Client: My target is a DUF91 domain-containing protein from Cyanophyceae: MLRQSKGKFLFKSESLLEEFIWLHLSSLLNLTKVKKQHIINKQNRADILGVNSLGNLAILELKKGGDKGSIDQLIRYKNNLINDRPQTSEFSKVDFNKDFLLIAVASYFSDSTITYAETKIPGCLLLTYQVKKNFKRRIPFNIDKY

My starting minibinder is: GLRELLAEYDRKLQAAKNEDEAQDVWGDYYFEATEMHAAGEATEREINIAFELIGAMAEYKVSDGNPELKAEVERIERELEEEIRRNQ

The predicted pose of the binder on its target:
Amino acid sequence: MLRQSKGKFLFKSESLLEEFIWLHLSSLLNLTKVKKQHIINKQNRADILGVNSLGNLAILELKKGGDKGSIDQLIRYKNNLINDRPQTSEFSKVDFNKDFLLIAVASYFSDSTITYAETKIPGCLLLTYQVKKNFKRRIPFNIDKY
Amino acid sequence: GLRELLAEYDRKLQAAKNEDEAQDVWGDYYFEATEMHAAGEATEREINIAFELIGAMAEYKVSDGNPELKAEVERIERELEEEIRRNQ
């Protein structure tokens, strides 16, 4: 559980969480930046796209609170990107013939969400984050596999 | 701007009465700097140097005047000033 009252500047919006993870994408998740807020089509916009060193596209969905709907969003974005592959230079390091990394980030995941993810996208990474205001850390933030 | 944010951070950090208060200030301003980048008020390179500076200033504060840490803060301050001028 997060102590959000002490870090109220940290959680004004989901976009702030998104910006923070974007700025630290390499150190937090070992991913190279591809694009944020990528418009897939009129109804679908991915929060963060990254790529690992092997060329796998990573699709990240972020919630500042508990997860709600990320699994369905990730499925939709994966399916759309398989069928309509971006050709712009931001995607030059992506190998679209490799599996996508589907990543949900939230403050917590319910048991029903975990079961749903295991059923629908069994390789999905469910990551929890915490604000950590401790000088022994380089960044006042932690992210863990659930 | 970024200079004003860091001046405010310095004042708040100096006013901190103990390590817990200093940690709160450090965390808060780390995320305030993130918000400045999101608002387009600083470049990614400027913000990355600012993150380093925010950390170094906190270490210096809790060290009670360690001269090696003071020198480190001054080095990073110069690096940031050069980057800001380069982008003007």
């Amino acid at each position: 559980m997060l102590r959000q009252s002490k870090g109220k500047f940290l959680f004004k919006s989901e976009s702030l969480l998104e910006e923070f993870i974007w700025l630290h994408l390499s150190s937090l998740l070992n991913l190279t930046k591809v694009k944020k807020q990528h418009i897939i089509n009129k109804q679908n916009r991915a929060d963060i796209l990254g790529v690992n060193s092997l060329g796998n596209l990573a699709i990240l969905e972020l919630k500042k609170g508990g997860d709600k709907g990320s699994i369905d969003q990730l499925i939709r974005y994966k399916n759309n990107l398989i069928n309509d592959r971006p050709q712009t230079s931001e995607f030059s390091k992506v190998d679209f013939n490799k599996d996508f990394l589907l990543i949900a980030v939230a403050s917590y995941f319910s048991d029903s969400t975990i079961t749903y993810a295991e059923t629908k996208i069994p390789g999905c990474l469910l990551l929890t984050y915490q604000v950590k205001k401790n000088f022994k850390r380089r960044i006042p933030f932690n992210i863990d596999k659930y | 701007g970024l200079r004003e944010l860091l001046a405010e951070y310095d004042r708040k950090l100096q006013a901190a009465k103990n390590e817990d208060e200093a940690q709160d200030v450090w965390g808060d301003y780390y995320f305030e700097a993130t918000e400045m980048h999101a608002a387009g008020e600083a470049t990614e390179r400027e913000i990355n140097i600012a993150f380093e500076l925010i950390g170094a200033m906190a270490e210096y504060k809790v060290s009670d005047g360690n001269p090696e840490l003071k020198a480190e803060v001054e080095r990073i301050e110069r690096e940031l000033e050069e980057e800001i001028r380069r982008n003007q």

Where do they meet?

Consultant: Binder helices 2 and 3 cover a helical patch around the target's Phe20, Leu23 and His24, and a stretch from Lys133 to Pro140. All structures and outcomes here are computed, not measured.

Client: Binder Tyr30 touches target Phe20, His24, Ile139 and Pro140, while binder Glu44 touches Leu23 and pairs with Lys33. Would Y30K+E44M impair recognition?

Consultant: Yes, severely, by prediction. No reliable complex emerges, perhaps because both aromatic packing and a salt bridge disappear.

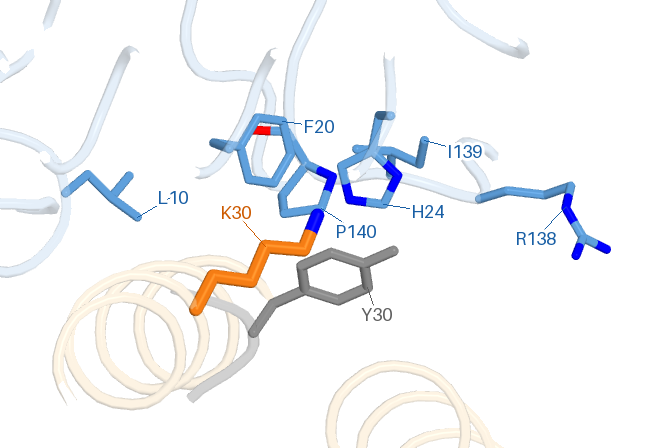
Y30K overlaid on the earlier pose near target Phe20, His24 and Pro140, with the old side chain gray, the new orange and the target blue. Only one of the repeated predictions is pictured each time, with dashes for its possible hydrogen bonds; a bond that most other predictions lack is treated as absent in the text.

Client: Does Y30F+E44K, at the same positions, make a weaker binder?

Consultant: Much weaker is the prediction, again without a dependable pose. The new lysine may repel target Lys33.

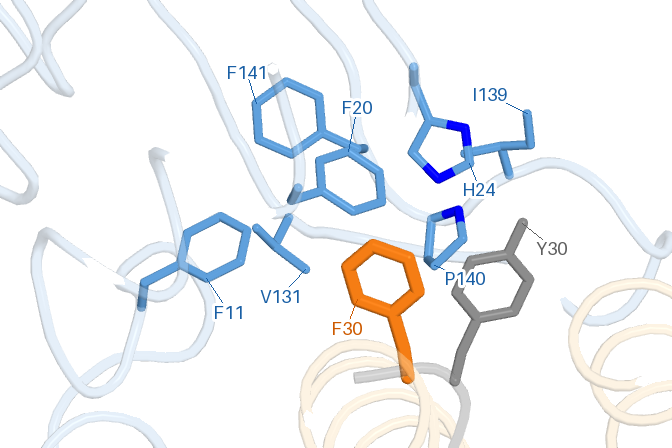
Y30F near target Phe20, His24 and Pro140.

Client: Binder Asp28 pairs with target Lys133. How would binding shift with D28F+E44D?

Consultant: It is expected to weaken sharply, leaving the placement uncertain. Phenylalanine cannot form a salt bridge, and aspartate may fall short of target Lys33.

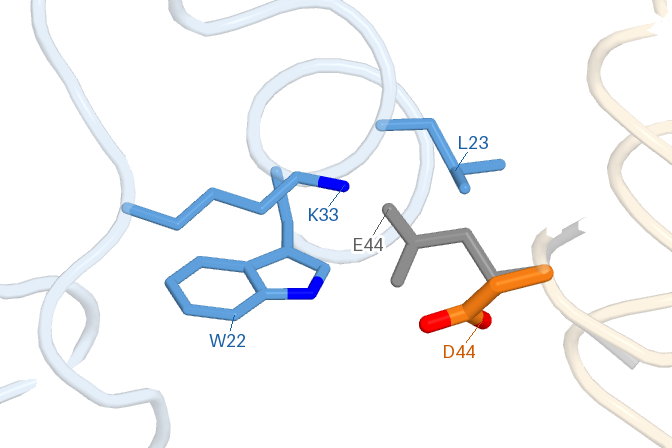
E44D near target Trp22, Leu23 and Lys33.

Client: Binder Phe51 rests on target Leu23 and His24. What is the impact of D28E+F51M?

Consultant: Negative, in the model. Glu28 loses the salt bridge despite keeping the charge, and Met51 only grazes its partners, suggesting that length and shape matter.

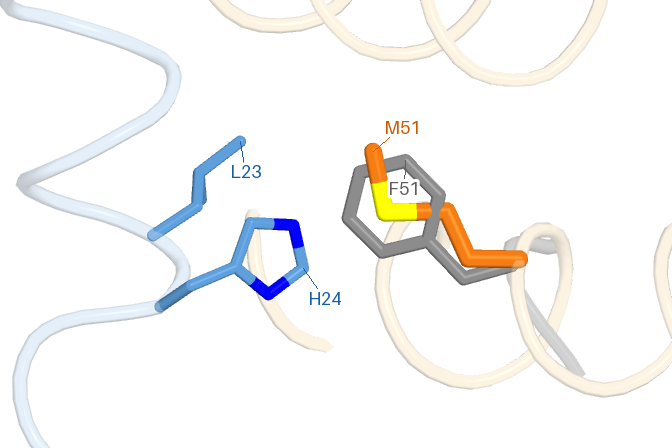
F51M beside target Leu23 and His24.

Client: Binder Glu19 and Val62 both touch target Phe135. Is E19V+V62T an improvement?

Consultant: Yes, a predicted improvement, and it becomes the working design. Both replacements still touch Phe135, so the contacts don't explain the gain.

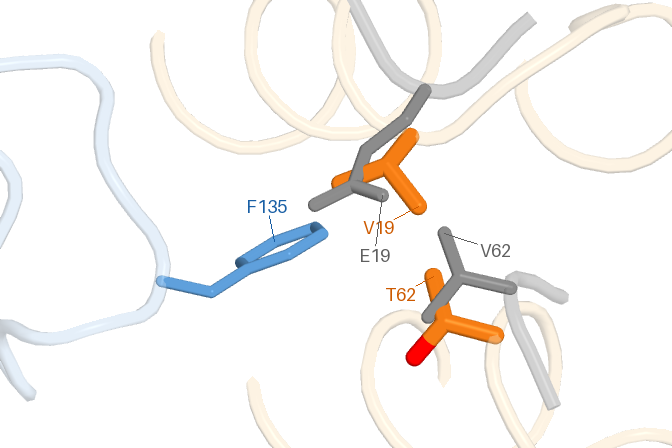
E19V+V62T around target Phe135.

Client: Binder Phe31, next to Tyr30, sits among target Leu2, Phe11, Phe20, Val131 and Pro140. Does Y30F+F31Y push affinity up or down?

Consultant: Far down, as modelled. Both rings keep their partners, and Tyr31 adds a hydrogen bond to the target's Pro140 backbone. Burying a hydroxyl in that greasy pocket may cost more than the bond repays, or Tyr30's hydroxyl may be missed.

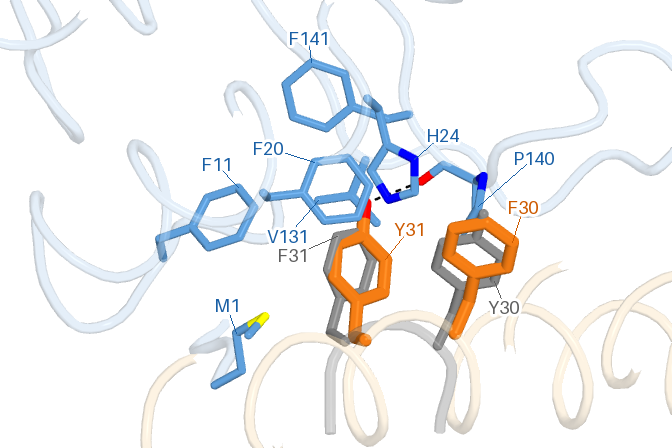
Y30F+F31Y among target Phe11, Phe20, His24 and Pro140.

Client: Binder Thr34 touches target Glu19 and Phe20, while binder Glu35 touches Leu16 and hydrogen-bonds to Met1's backbone. T34L+E35I would impair recognition: true?

Consultant: True, and the predicted loss is large, with no trustworthy pose. Leucine may crowd the target helix, and isoleucine's side chain cannot hydrogen-bond.

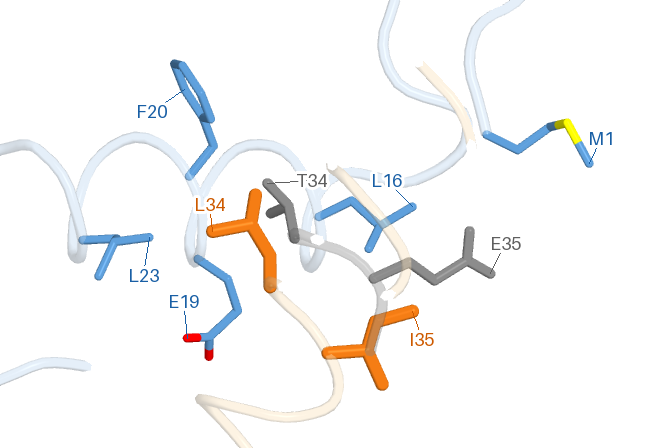
T34L+E35I near target Met1, Leu16, Glu19 and Phe20.

Client: Binder Gln23 hydrogen-bonds to the target backbone at Lys133 and Phe135. Does Q23N+Y30H, which also replaces the ring beside target His24, weaken binding?

Consultant: It is predicted to strengthen it, and this mutant becomes the working design. Asn23 keeps the Phe135 bond, while His30 packs less widely but hydrogen-bonds to His24. Target Phe135 gains binder Glu59 and loses Val19 and Ala22. The new bond may help, though neither mutation is tested alone.

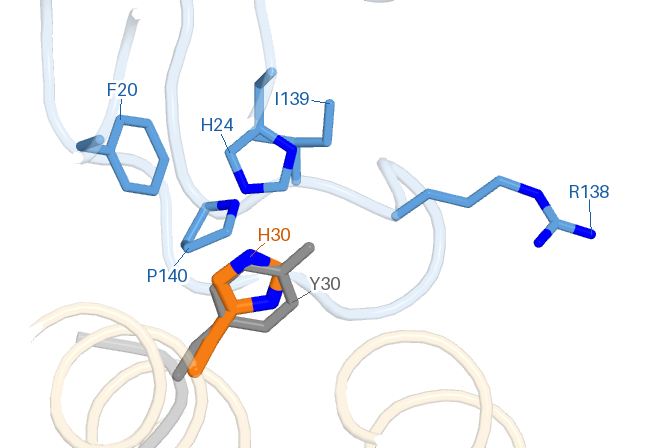
Y30H near target Phe20, His24 and Pro140.

Client: How would binding shift with F31W+E59G, changing the binder's pocket residue and that new Phe135 contact?

Consultant: It is expected to weaken greatly. Trp31 trades target Leu2 and Phe11 for Leu10 and Lys133, suggesting it is too bulky to sit as before. Gly59 hardly reaches Phe135.

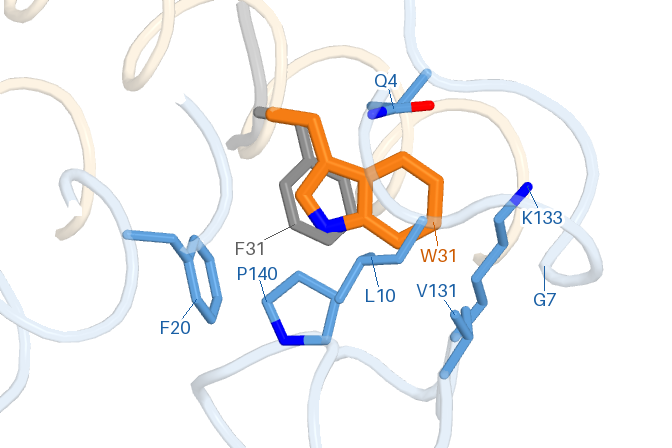
F31W among target Leu10, Phe20, Val131 and Lys133.

Client: Binder Ile47 grazes target Leu23, and binder Ala58 touches Phe135. How would you describe I47V+A58V?

Consultant: Negative, by prediction. The valines pack against those same partners, but binder His30 loses its hydrogen bond and Asn23 its packing on target Phe135. Extra bulk at 58 may nudge the binder aside.

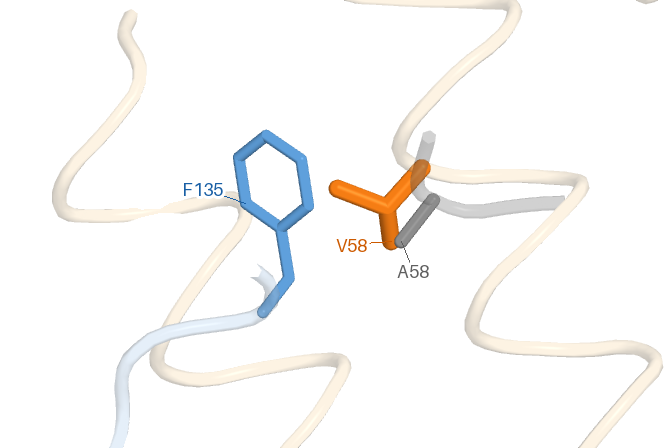
A58V beside target Phe135.

Client: Binder Trp26 spans target Lys133 to Phe135 and Arg138 to Pro140, and binder His30 bonds to His24. Does W26F+H30F improve on the working design?

Consultant: No, it is a large predicted step backward. Phe26 keeps only target Asn134, Phe135 and Pro140, while Phe30 packs broadly without the hydrogen bond. Either loss could be responsible.

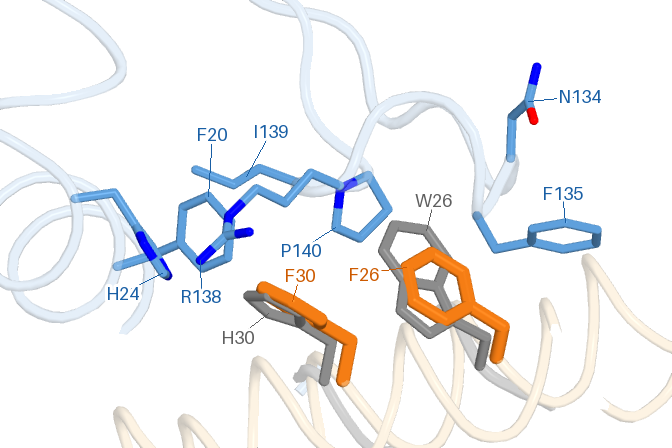
W26F+H30F near target His24, Phe135 and Pro140.

Client: Binder Glu35 bonds to target Met1, and binder Phe51 covers Leu23 and His24. Which way does E35D+F51W push affinity?

Consultant: Down, as computed. Asp35 touches Met1 without the bond, possibly for lack of reach. Trp51 finds no new partners, and binder His37 stops packing against target Glu19.

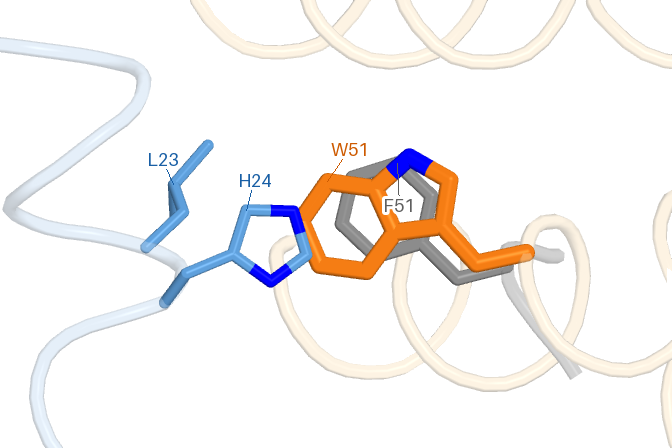
F51W beside target Leu23 and His24.

Client: W26F+F31D changes two binder rings touching target Pro140. Would recognition be impaired?

Consultant: Yes, heavily, in the prediction, with no clear binding pose. A charge in the hydrophobic pocket is probably costly, on top of the smaller ring at 26.

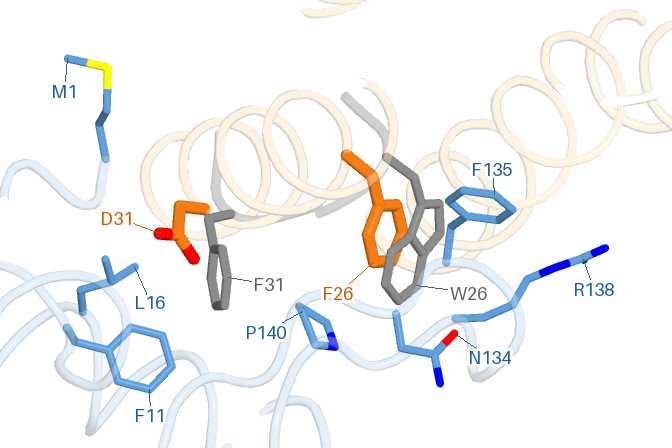
W26F+F31D near target Phe11, Phe135 and Pro140.

Client: Binder Leu5 has no lasting target contact, and Asn48 just brushes target Leu23. Is L5F+N48Q a weaker binder?

Consultant: Predicted stronger, in fact, so it becomes the working design. Gln48 hydrogen-bonds to Leu23's backbone, while Phe5 finds no stable partner. Glutamine's extra reach is the likelier cause, though the two changes aren't separated.

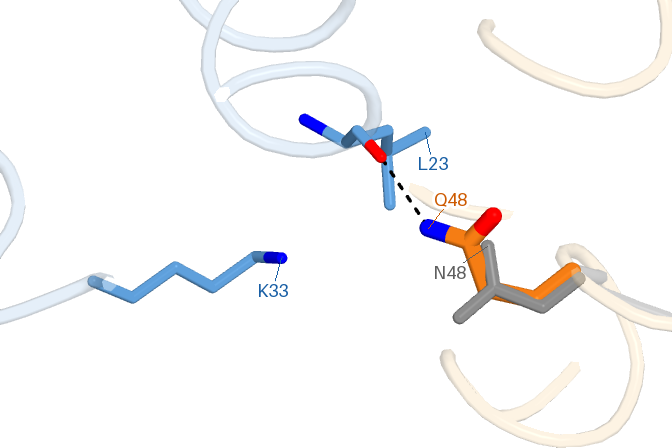
N48Q near target Leu23 and Lys33.

Client: Binder Ile54 and Leu69 lack consistent target contacts. How would I54L+L69A shift binding?

Consultant: No real shift is expected, so the working design stays. Neither replacement engages the target, and a new salt bridge from binder Glu59 to target Lys136 brings no evident gain.

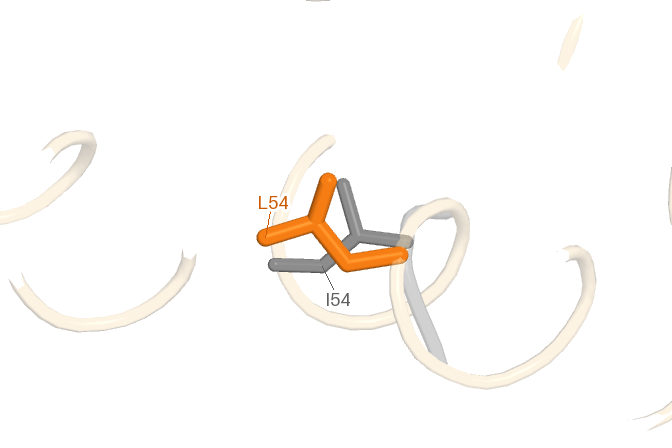
I54L, with no target residue close enough to draw.

Client: Binder Val19 now only skims target Phe135, and the binder's loop residue Asp64 has no regular partner. What is the impact of V19E+D64E?

Consultant: Negligible, by prediction, and it isn't kept. Glu19 touches Phe135 and pairs with target Lys136, while Glu64 stays unengaged. Such a salt bridge may barely beat contact with water.

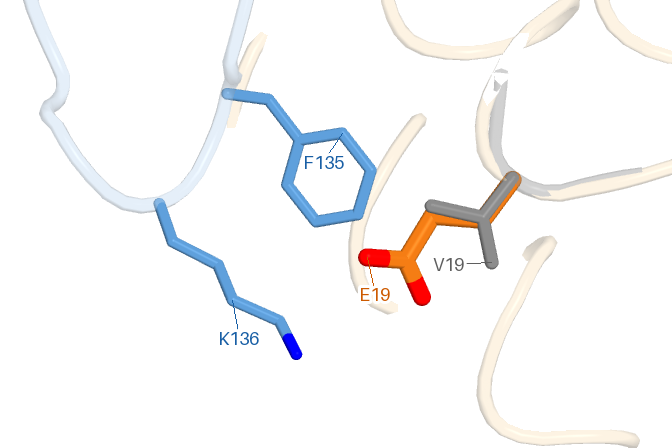
V19E near target Phe135 and Lys136.

Client: Binder Ala15, like Asp64, sits off the interface. Is A15E+D64E an improvement?

Consultant: No, it is modelled as on par and isn't kept. Neither glutamate settles against the target, which probably explains it.

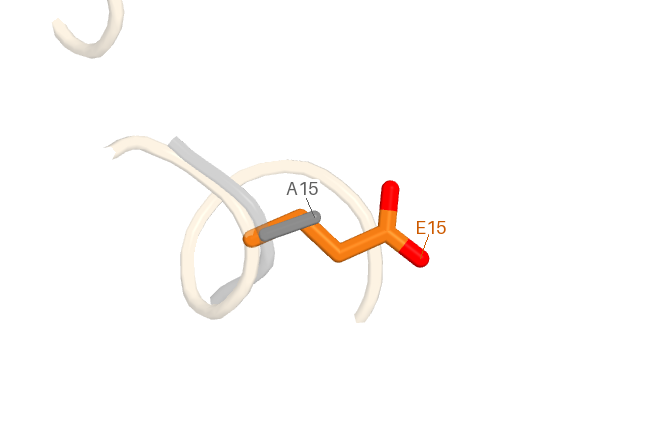
A15E, with no target residue within drawing range.

Client: Which design comes out best?

Consultant: The one carrying L5F+E19V+Q23N+Y30H+N48Q+V62T, predicted to bind far better than the start: GLREFLAEYDRKLQAAKNVDEANDVWGDYHFEATEMHAAGEATEREIQIAFELIGAMAEYKTSDGNPELKAEVERIERELEEEIRRNQ

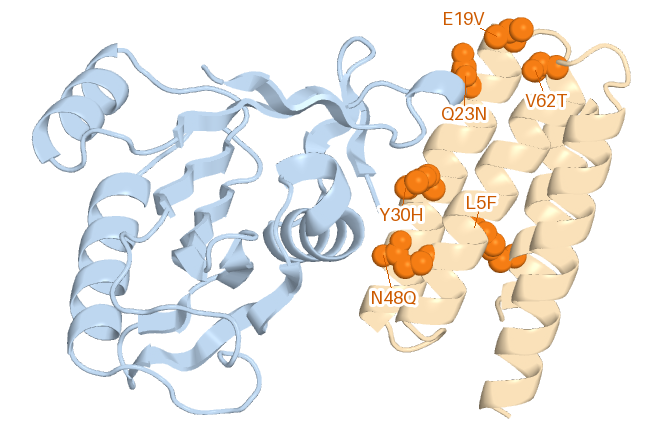
The final complex, with the target pale blue, the binder pale orange and the changed side chains as orange spheres.

Client: What does this target want from a binder?

Consultant: The predictions favor closely fitted rings: binder Trp26 along the target's Lys133 to Pro140 stretch, Phe31 in the hydrophobic pocket, and Phe51 over target Leu23 and His24.

Around these, they favor polar side chains of suitable length. Binder His30 hydrogen-bonds to target His24, binder Asn23 and Gln48 reach the target's backbone, and binder Asp28 and Glu44 pair with target Lys133 and Lys33.

They disfavor a polar or larger residue at binder position 31, a smaller ring at 26, more bulk at 34 or 58, and disturbing either salt bridge. Since every mutant carries two mutations, each single-position preference remains an inference.